# Designing an antibody Fv against a small hydrophilic bacterial protein

The target is a small hydrophilic protein from bacteria: MSGYSKEKADKLIAQHEANAAKIQQEADDLNTSGGTHPGKNAEVAELERDAQRARDKAAAVKELKKHHGD

The starting Fv, with VH and VL each numbered sequentially: VH: QVQLLESGGGLVQPGGSLRLSCAASGFVFEYRFMSWVRQAPGKGLEWVSGINKFDDKTYYADSVKGRFTISRDNSKNTLYLQMNSLRAEDTAVYYCARLGYISKYTWYIDYWGQGTLVTVSS VL: QSVLTQPPSASGTPGQRVTISCSGSSSISGKAAVSWYQQLPGTAPKLLIYKNKYRESGVPDRFSGSKSGTSASLAISGLQSEDEADYYCSAKDSSLNGGVFGGGTKLTVL

Here is the predicted structure of the unmutated complex.
Amino acid sequence: MSGYSKEKADKLIAQHEANAAKIQQEADDLNTSGGTHPGKNAEVAELERDAQRARDKAAAVKELKKHHGD
Amino acid sequence: QVQLLESGGGLVQPGGSLRLSCAASGFVFEYRFMSWVRQAPGKGLEWVSGINKFDDKTYYADSVKGRFTISRDNSKNTLYLQMNSLRAEDTAVYYCARLGYISKYTWYIDYWGQGTLVTVSS
Amino acid sequence: QSVLTQPPSASGTPGQRVTISCSGSSSISGKAAVSWYQQLPGTAPKLLIYKNKYRESGVPDRFSGSKSGTSASLAISGLQSEDEADYYCSAKDSSLNGGVFGGGTKLTVL
């Protein structure tokens, strides 16, 4: 298991959470842009699903940290 | 402030190879489907290749299958097109393209790079 | 491979409405969503319309799209000189996980 480190895991969690926040901001911006897009159309829904995927990746690395006793 | 910046075009002989790069910024690159689209001088647009999110599936037009390889490096926010066994008909401006929402019935490009010219000539 | 057919050219005078057609072969189902791109001389294409009728952010309201069956149309009302460009339609290729483009329409503003 030479590939695991707490510092590497912490950095990856931070990256996934940053990705989630950026994608959620894109979804919020699209949803509130003035009048040119239907409300909750498929594009907003896909962005929100991707934000959730990034949050799930962060959660998976948090579980890996727990498995290694960190 | 999405930006796609292609590089690596140039003059190459038939049978030669060339690698194109596309530097992406302003969005979370690994979460977007990407494509290459080309335009021969004075001609229309032709889709060349696509790669899905996270780098697990690639797709090719029949005209380039077996000769071109699309890839991505998500840590560098960079899309690549390795072009081998180049032919005169591959001469074109090559555009890096970010896809919008993809589904069973939906395919569209929401951002285009400015393109890089590849000339295949002896 | 799938074919999208566009007229090779179209023209109009300032203030007029012009339409550009895009019709598909059997490989474009009645459900396939059409997108439209503008290419100004010497520049990269830009998305105008996606999913048949929705304008991309920043595209003027005088651009509109519609689709009926395997035939789609881009309409430009209040034609202006800066609308002189090449226009391409596109849709998903049912046999590939990629797109197909129409041959393009050169719009001249007289």

All structures and binding outcomes here are computer predictions, not measurements.

## The heavy-chain loops and CDR-L2

Consider VH p.Tyr105Asp, which replaces a CDR-H3 tyrosine that has no lasting contact with the target. It improves predicted binding and becomes the parent sequence. The aspartate makes no steady contact either, and although VL Tyr54 now leans on the target's His37, the contacts do not really explain the gain.

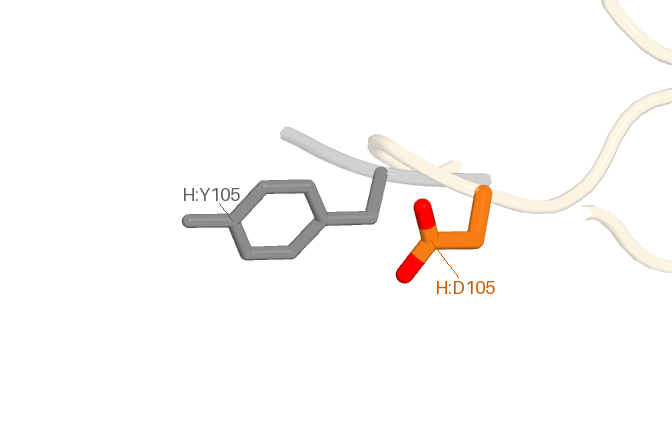
VH p.Tyr105Asp, with the old side chain in gray and the new in orange; target residues, blue in these close-ups, are too distant to appear. In every panel, a dashed line is a polar contact in that particular model; some don't hold up in repeat predictions, and the text doesn't count them.

The next variant is VH p.Val28Lys + VL p.Tyr54His. In CDR-H1, Val28 rests against the target's helical Asn19, Lys22 and Ile23, while Tyr54 in CDR-L2 meets its loop residues His37 and Gly39. With both applied, predicted binding is greatly reduced, and no reliable bound structure emerges. A lysine beside the target's Lys22 could be repelled, but this variant cannot separate the two replacements.

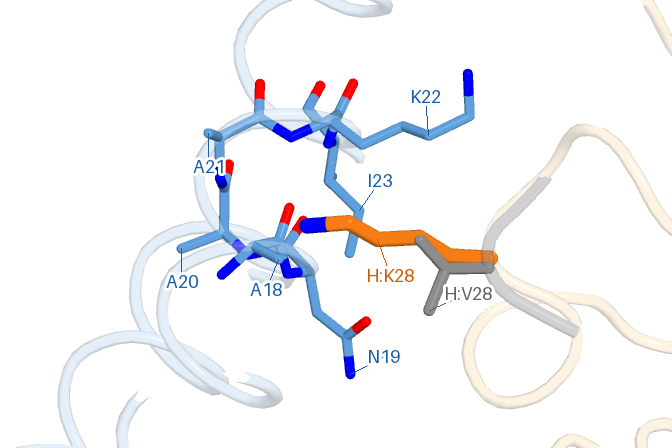
VH p.Val28Lys laid onto the parent's pose, near the target's Asn19, Lys22 and Ile23.

VH p.Tyr31Ile alters a CDR-H1 ring that lies across the target's Ile23, Asp50, Arg53 and Ala54. Predicted affinity falls far below the parent's, and the Fv cannot be placed with confidence. Isoleucine is hydrophobic, but its short, branched shape probably cannot cover the same surface.

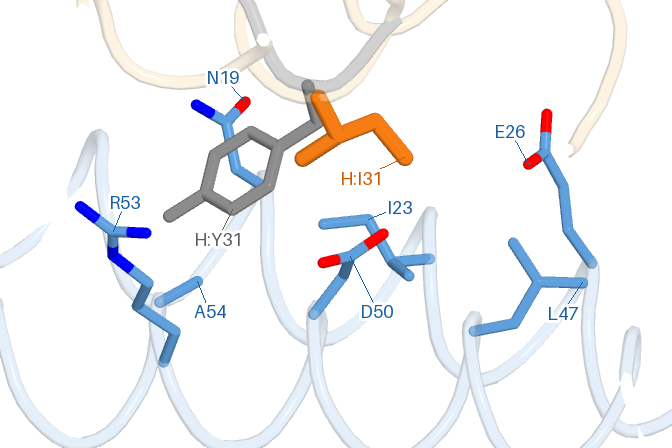
VH p.Tyr31Ile among the target's Ile23, Asp50, Arg53 and Ala54.

Now take VH p.Tyr31Leu, at the same ring and the same patch. It sharply worsens predicted binding, leaving the pose uncertain. Leucine branches farther from the backbone than isoleucine, yet fares similarly, which suggests that hydrophobicity alone is insufficient here.

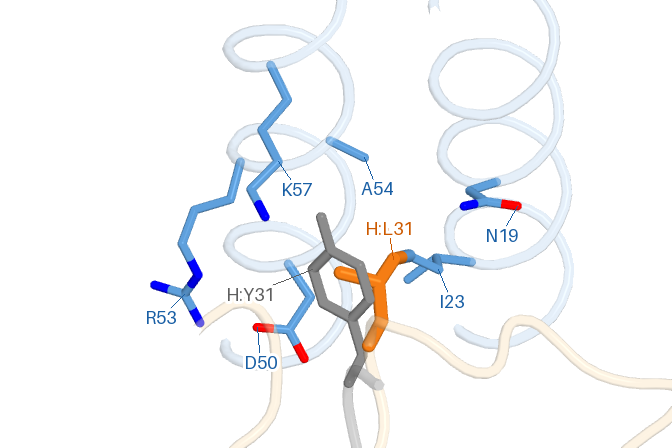
VH p.Tyr31Leu near the target's Ile23, Asp50, Arg53 and Ala54.

VH p.Tyr31Gln puts a flexible amide where the ring meets the target's Ile23 and Ala54. With it applied, binding is expected to be much weaker, and the model settles on no convincing complex. Glutamine can hydrogen bond, but presumably misses the broad, flat face of tyrosine.

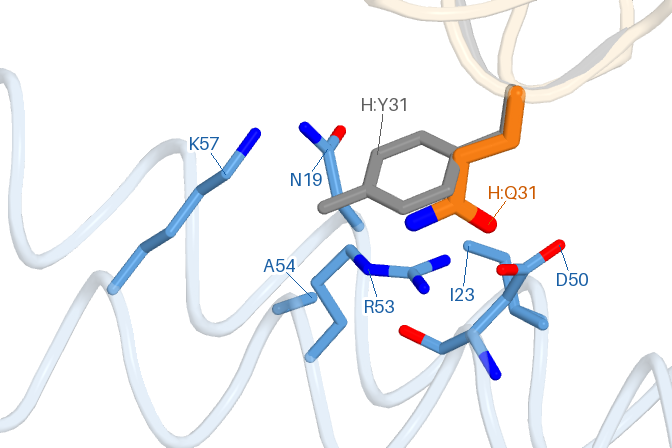
VH p.Tyr31Gln overlaid on the parent's pose, with the target's Ile23, Asp50, Arg53 and Ala54.

On the light chain, VL p.Tyr54Asn replaces the ring that touches the target's His37 and Gly39. Modelled affinity is diminished relative to the parent. Asparagine still reaches His37 but loses Gly39. Glycine leaves its backbone exposed, and a large ring probably covers that better than a small amide does.

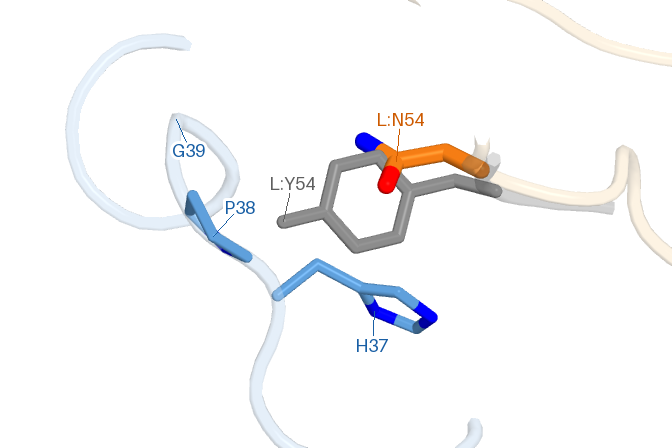
VL p.Tyr54Asn beside the target's His37, Pro38 and Gly39.

Consider the same substitution in the heavy chain, VH p.Tyr31Asn, where tyrosine spans the target's Ile23, Asp50, Arg53 and Ala54. It worsens predicted binding severely, with no trustworthy pose. Asparagine is shorter than glutamine and likewise seems unable to fill the ring's space.

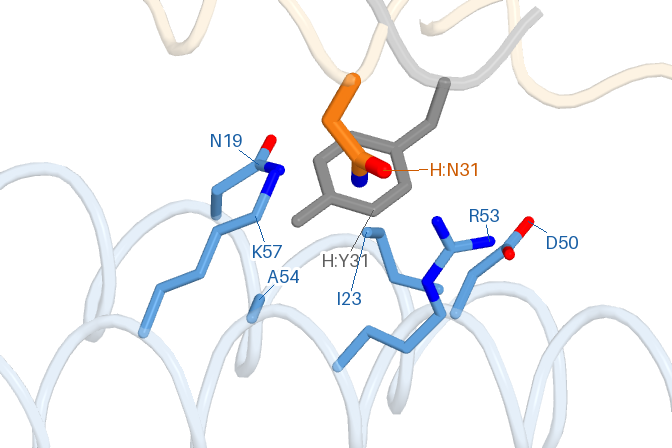
VH p.Tyr31Asn facing the target's Ile23, Asp50, Arg53 and Ala54.

VH p.Val28Ser trades the valine against the target's Asn19, Lys22 and Ile23 for a small polar residue. With this change, predicted binding is greatly reduced and the docking becomes doubtful. Valine's methyl groups probably suit Ile23 and the hydrocarbon stem of Lys22 better than a hydroxyl does.

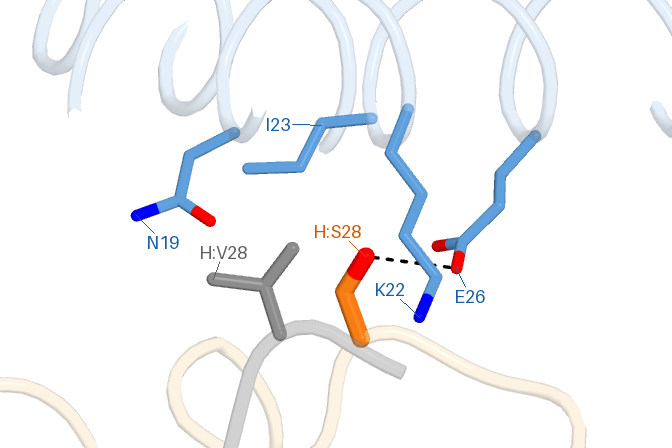
VH p.Val28Ser next to the target's Asn19, Lys22, Ile23 and Glu26.

## Charges around the target's loop and helices

VL p.Tyr50Arg changes a framework tyrosine that only grazes the target's His37, Lys40 and Glu43. Predicted affinity improves over the parent, and the replacement is carried forward alongside VH Asp105. Arginine forms a salt bridge with Glu43, so the likely benefit is that a marginal contact becomes a definite charge pair.

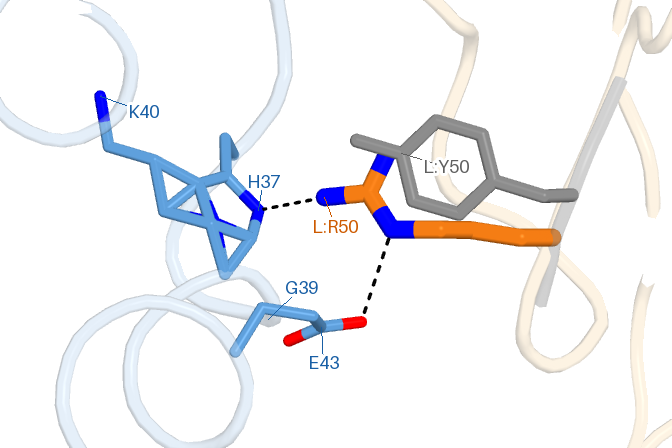
VL p.Tyr50Arg with the target's His37, Gly39, Lys40 and Glu43.

Next comes VH p.Glu30Arg in CDR-H1. The glutamate, which formed a salt bridge with the target's Lys57 in the starting design, now only brushes Lys57 and Asn19. Reversing its charge drastically worsens predicted binding, and no dependable pose remains. Arginine may be repelled by Lys57 or be too bulky; either way, a light contact does not make a position free to change.

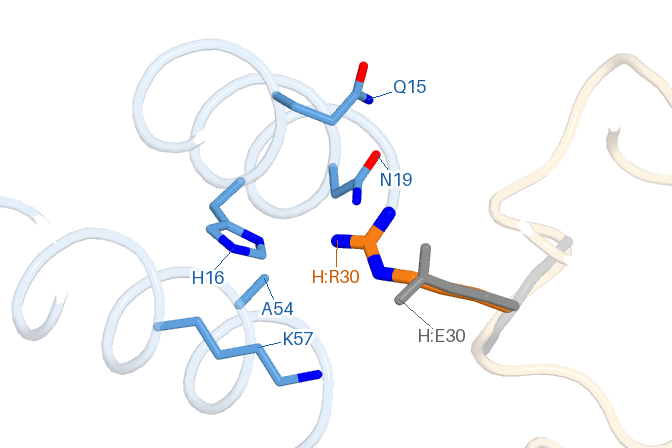
VH p.Glu30Arg superimposed on the parent's pose, near the target's Asn19 and Lys57.

VL p.Tyr54Arg replaces a ring that in this parent lies along the target's His37, Pro38 and Gly39. With it applied, expected binding drops steeply and the Fv's placement is unclear. Since asparagine also falls short, the loop seems to prefer an aromatic face to either a small amide or a long, charged chain.

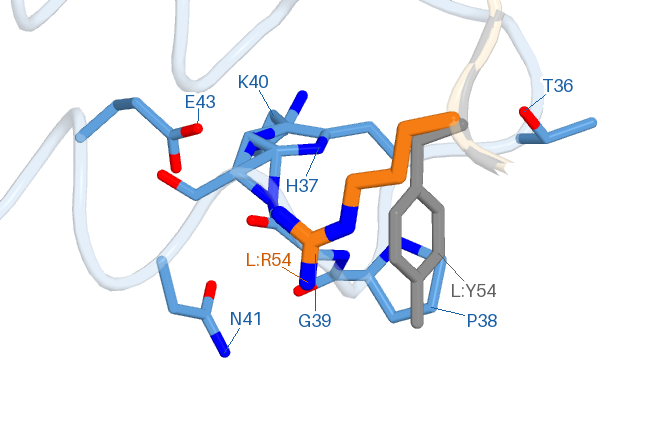
VL p.Tyr54Arg laid onto the parent's pose, along the target's loop from His37 to Lys40.

Farther along CDR-L2, VL p.Glu56Pro changes a residue with no persistent target contact. Predicted affinity is roughly retained, and the parent stays as it is. Proline also makes no lasting contact, and the loop apparently tolerates both its rigidity and the lost charge.

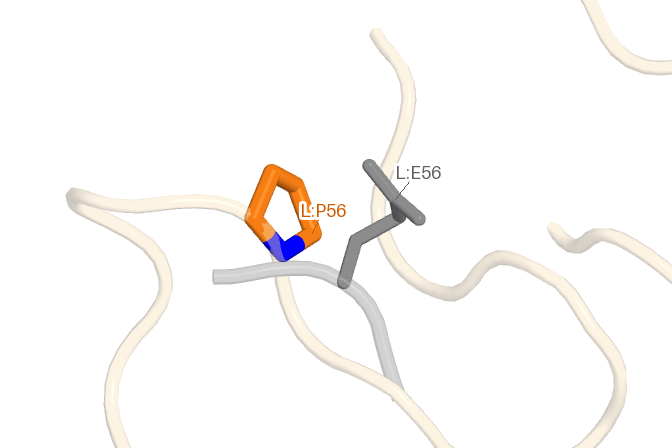
VL p.Glu56Pro, with no target residue near enough to be drawn.

Consider VL p.Arg50Glu, which reverses the charge paired with the target's Glu43. It leaves predicted binding about the same, so arginine is kept. Glutamate nestles against the target's Lys40 and forms a salt bridge with it, but also sits near the like-charged Glu43, and VL Lys51 loses its own bridge to Glu43. These effects plausibly cancel: with partners of both signs nearby, this position can use either charge.

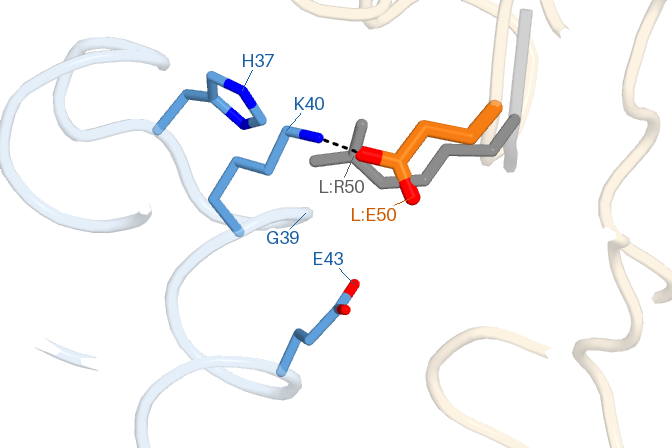
VL p.Arg50Glu near the target's Lys40 and Glu43.

## The heavy chain against the helices

VH p.Val28Ser returns, now in the parent carrying VL Arg50, where valine still meets the target's Asn19, Lys22 and Ile23. With it applied, predicted binding is reduced, though less severely than before. Serine hydrogen bonds to Asn19 and touches Ile23, and VH Tyr31 gains contact with Asn19, but the Lys22 contact is gone. The new polar bond apparently does not repay the loss of valine's nonpolar surface.

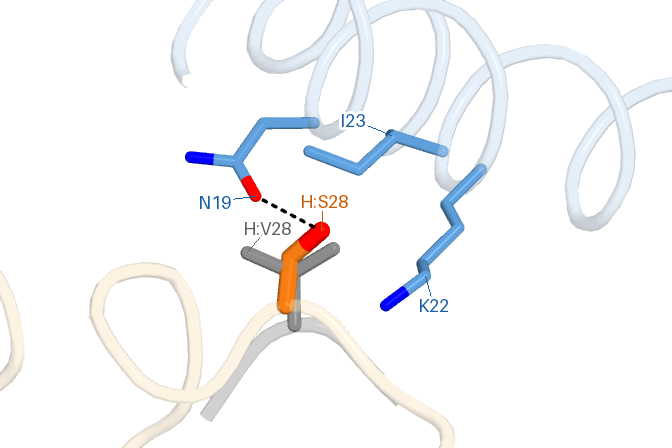
VH p.Val28Ser against the target's Asn19, Lys22 and Ile23.

VH p.Tyr31Val replaces the ring that here covers the target's Ile23, Asp50 and Ala54. Computed affinity is far below the parent's, and the bound arrangement is unresolved. Like isoleucine, leucine, glutamine and asparagine, valine is smaller than tyrosine and lacks a ring, so size and flatness are the likeliest requirements.

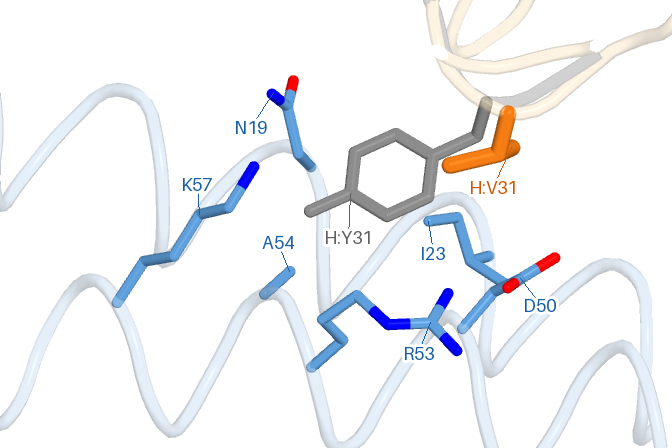
VH p.Tyr31Val near the target's Ile23, Asp50, Arg53 and Ala54.

Now consider VH p.Phe33Tyr + p.Tyr101His. Phe33 in CDR-H1 has no steady target contact, while Tyr101 in CDR-H3 sits against the target's Ala42, Glu43 and Glu46. The pair improves predicted binding and becomes the parent sequence. His101 keeps those contacts and adds a hydrogen bond to Glu46, which Tyr33 also just reaches. VH Lys53 is no longer close to the like-charged Arg53 of the target. Hydrogen-bond donors plausibly suit this acidic stretch, but neither replacement can be credited alone.

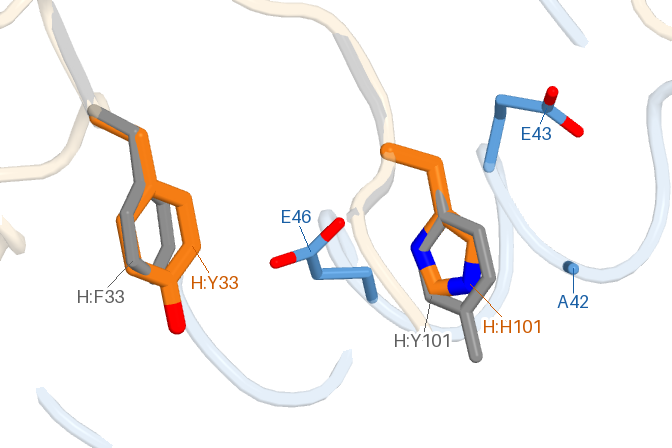
VH p.Phe33Tyr + p.Tyr101His beside the target's Ala42, Glu43 and Glu46.

VH p.Lys53Asn removes a CDR-H2 lysine that forms salt bridges with the target's Glu46 and Asp50. With it applied, predicted binding is much reduced, and the model finds no credible pose. Those acids lie a helical turn apart, and short, neutral asparagine probably lacks both the reach and the charge to engage them.

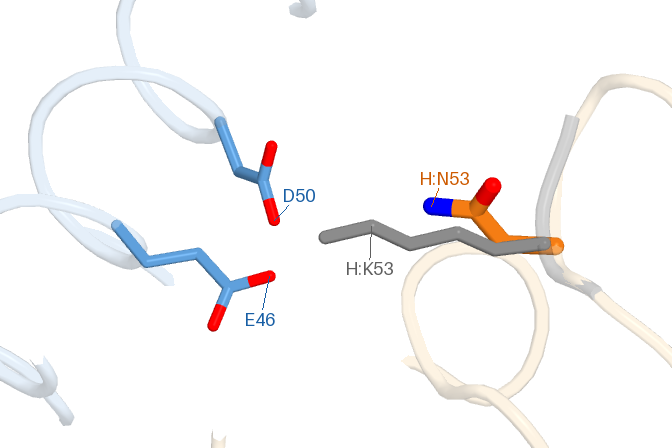
VH p.Lys53Asn overlaid on the parent's pose, opposite the target's Glu46 and Asp50.

## The complex as a whole

The best design carries VH p.Phe33Tyr + p.Tyr101His + p.Tyr105Asp and VL p.Tyr50Arg. Its interface is modelled with confidence, and its predicted binding is far better than the starting Fv's.

Its sequence is: VH: QVQLLESGGGLVQPGGSLRLSCAASGFVFEYRYMSWVRQAPGKGLEWVSGINKFDDKTYYADSVKGRFTISRDNSKNTLYLQMNSLRAEDTAVYYCARLGHISKDTWYIDYWGQGTLVTVSS VL: QSVLTQPPSASGTPGQRVTISCSGSSSISGKAAVSWYQQLPGTAPKLLIRKNKYRESGVPDRFSGSKSGTSASLAISGLQSEDEADYYCSAKDSSLNGGVFGGGTKLTVL

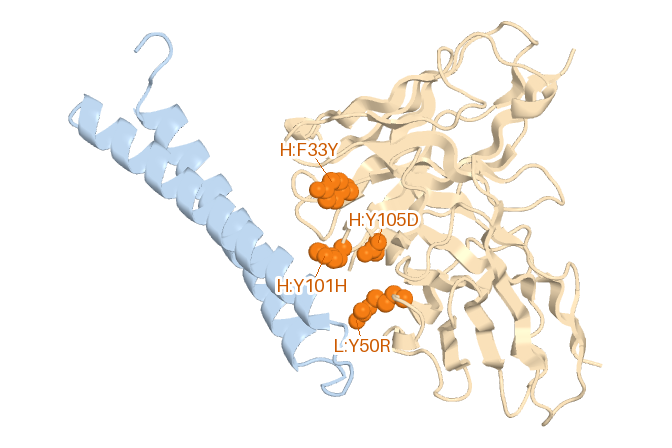
The final complex, with the target in pale blue, the Fv in pale orange and the side chains that differ from the start as orange spheres.

## What this target wants from a binder

The predictions favor close-fitting, largely nonpolar cover around the target's Ile23 and Ala54: a compact valine at VH 28 and a broad tyrosine at VH 31. Nearby, VH Phe54 rests on the target's Arg53, though it is never varied. The target's His37–Gly39 loop also appears to favor a ring, supplied by VL Tyr54.

Along the acidic helix face, the predictions favor positive charges and hydrogen-bond donors. VH Lys53 pairs with the target's Glu46 and Asp50, and VH His101, introduced together with Tyr33, bonds to Glu46. The target's Glu43 takes a hydrogen bond from VH Tyr108 and salt bridges from VL Arg50 and Lys51, both of which also bond to the backbone of its Gly39. Glutamate does about as well at VL 50, probably by turning to the target's Lys40. Away from the contacts, aspartate is favored over tyrosine at VH 105 for no evident reason.

The predictions argue against smaller, nonaromatic side chains at VH 31, serine at VH 28, asparagine or arginine at VL 54, arginine at VH 30 near the target's Lys57, and giving up the lysine at VH 53.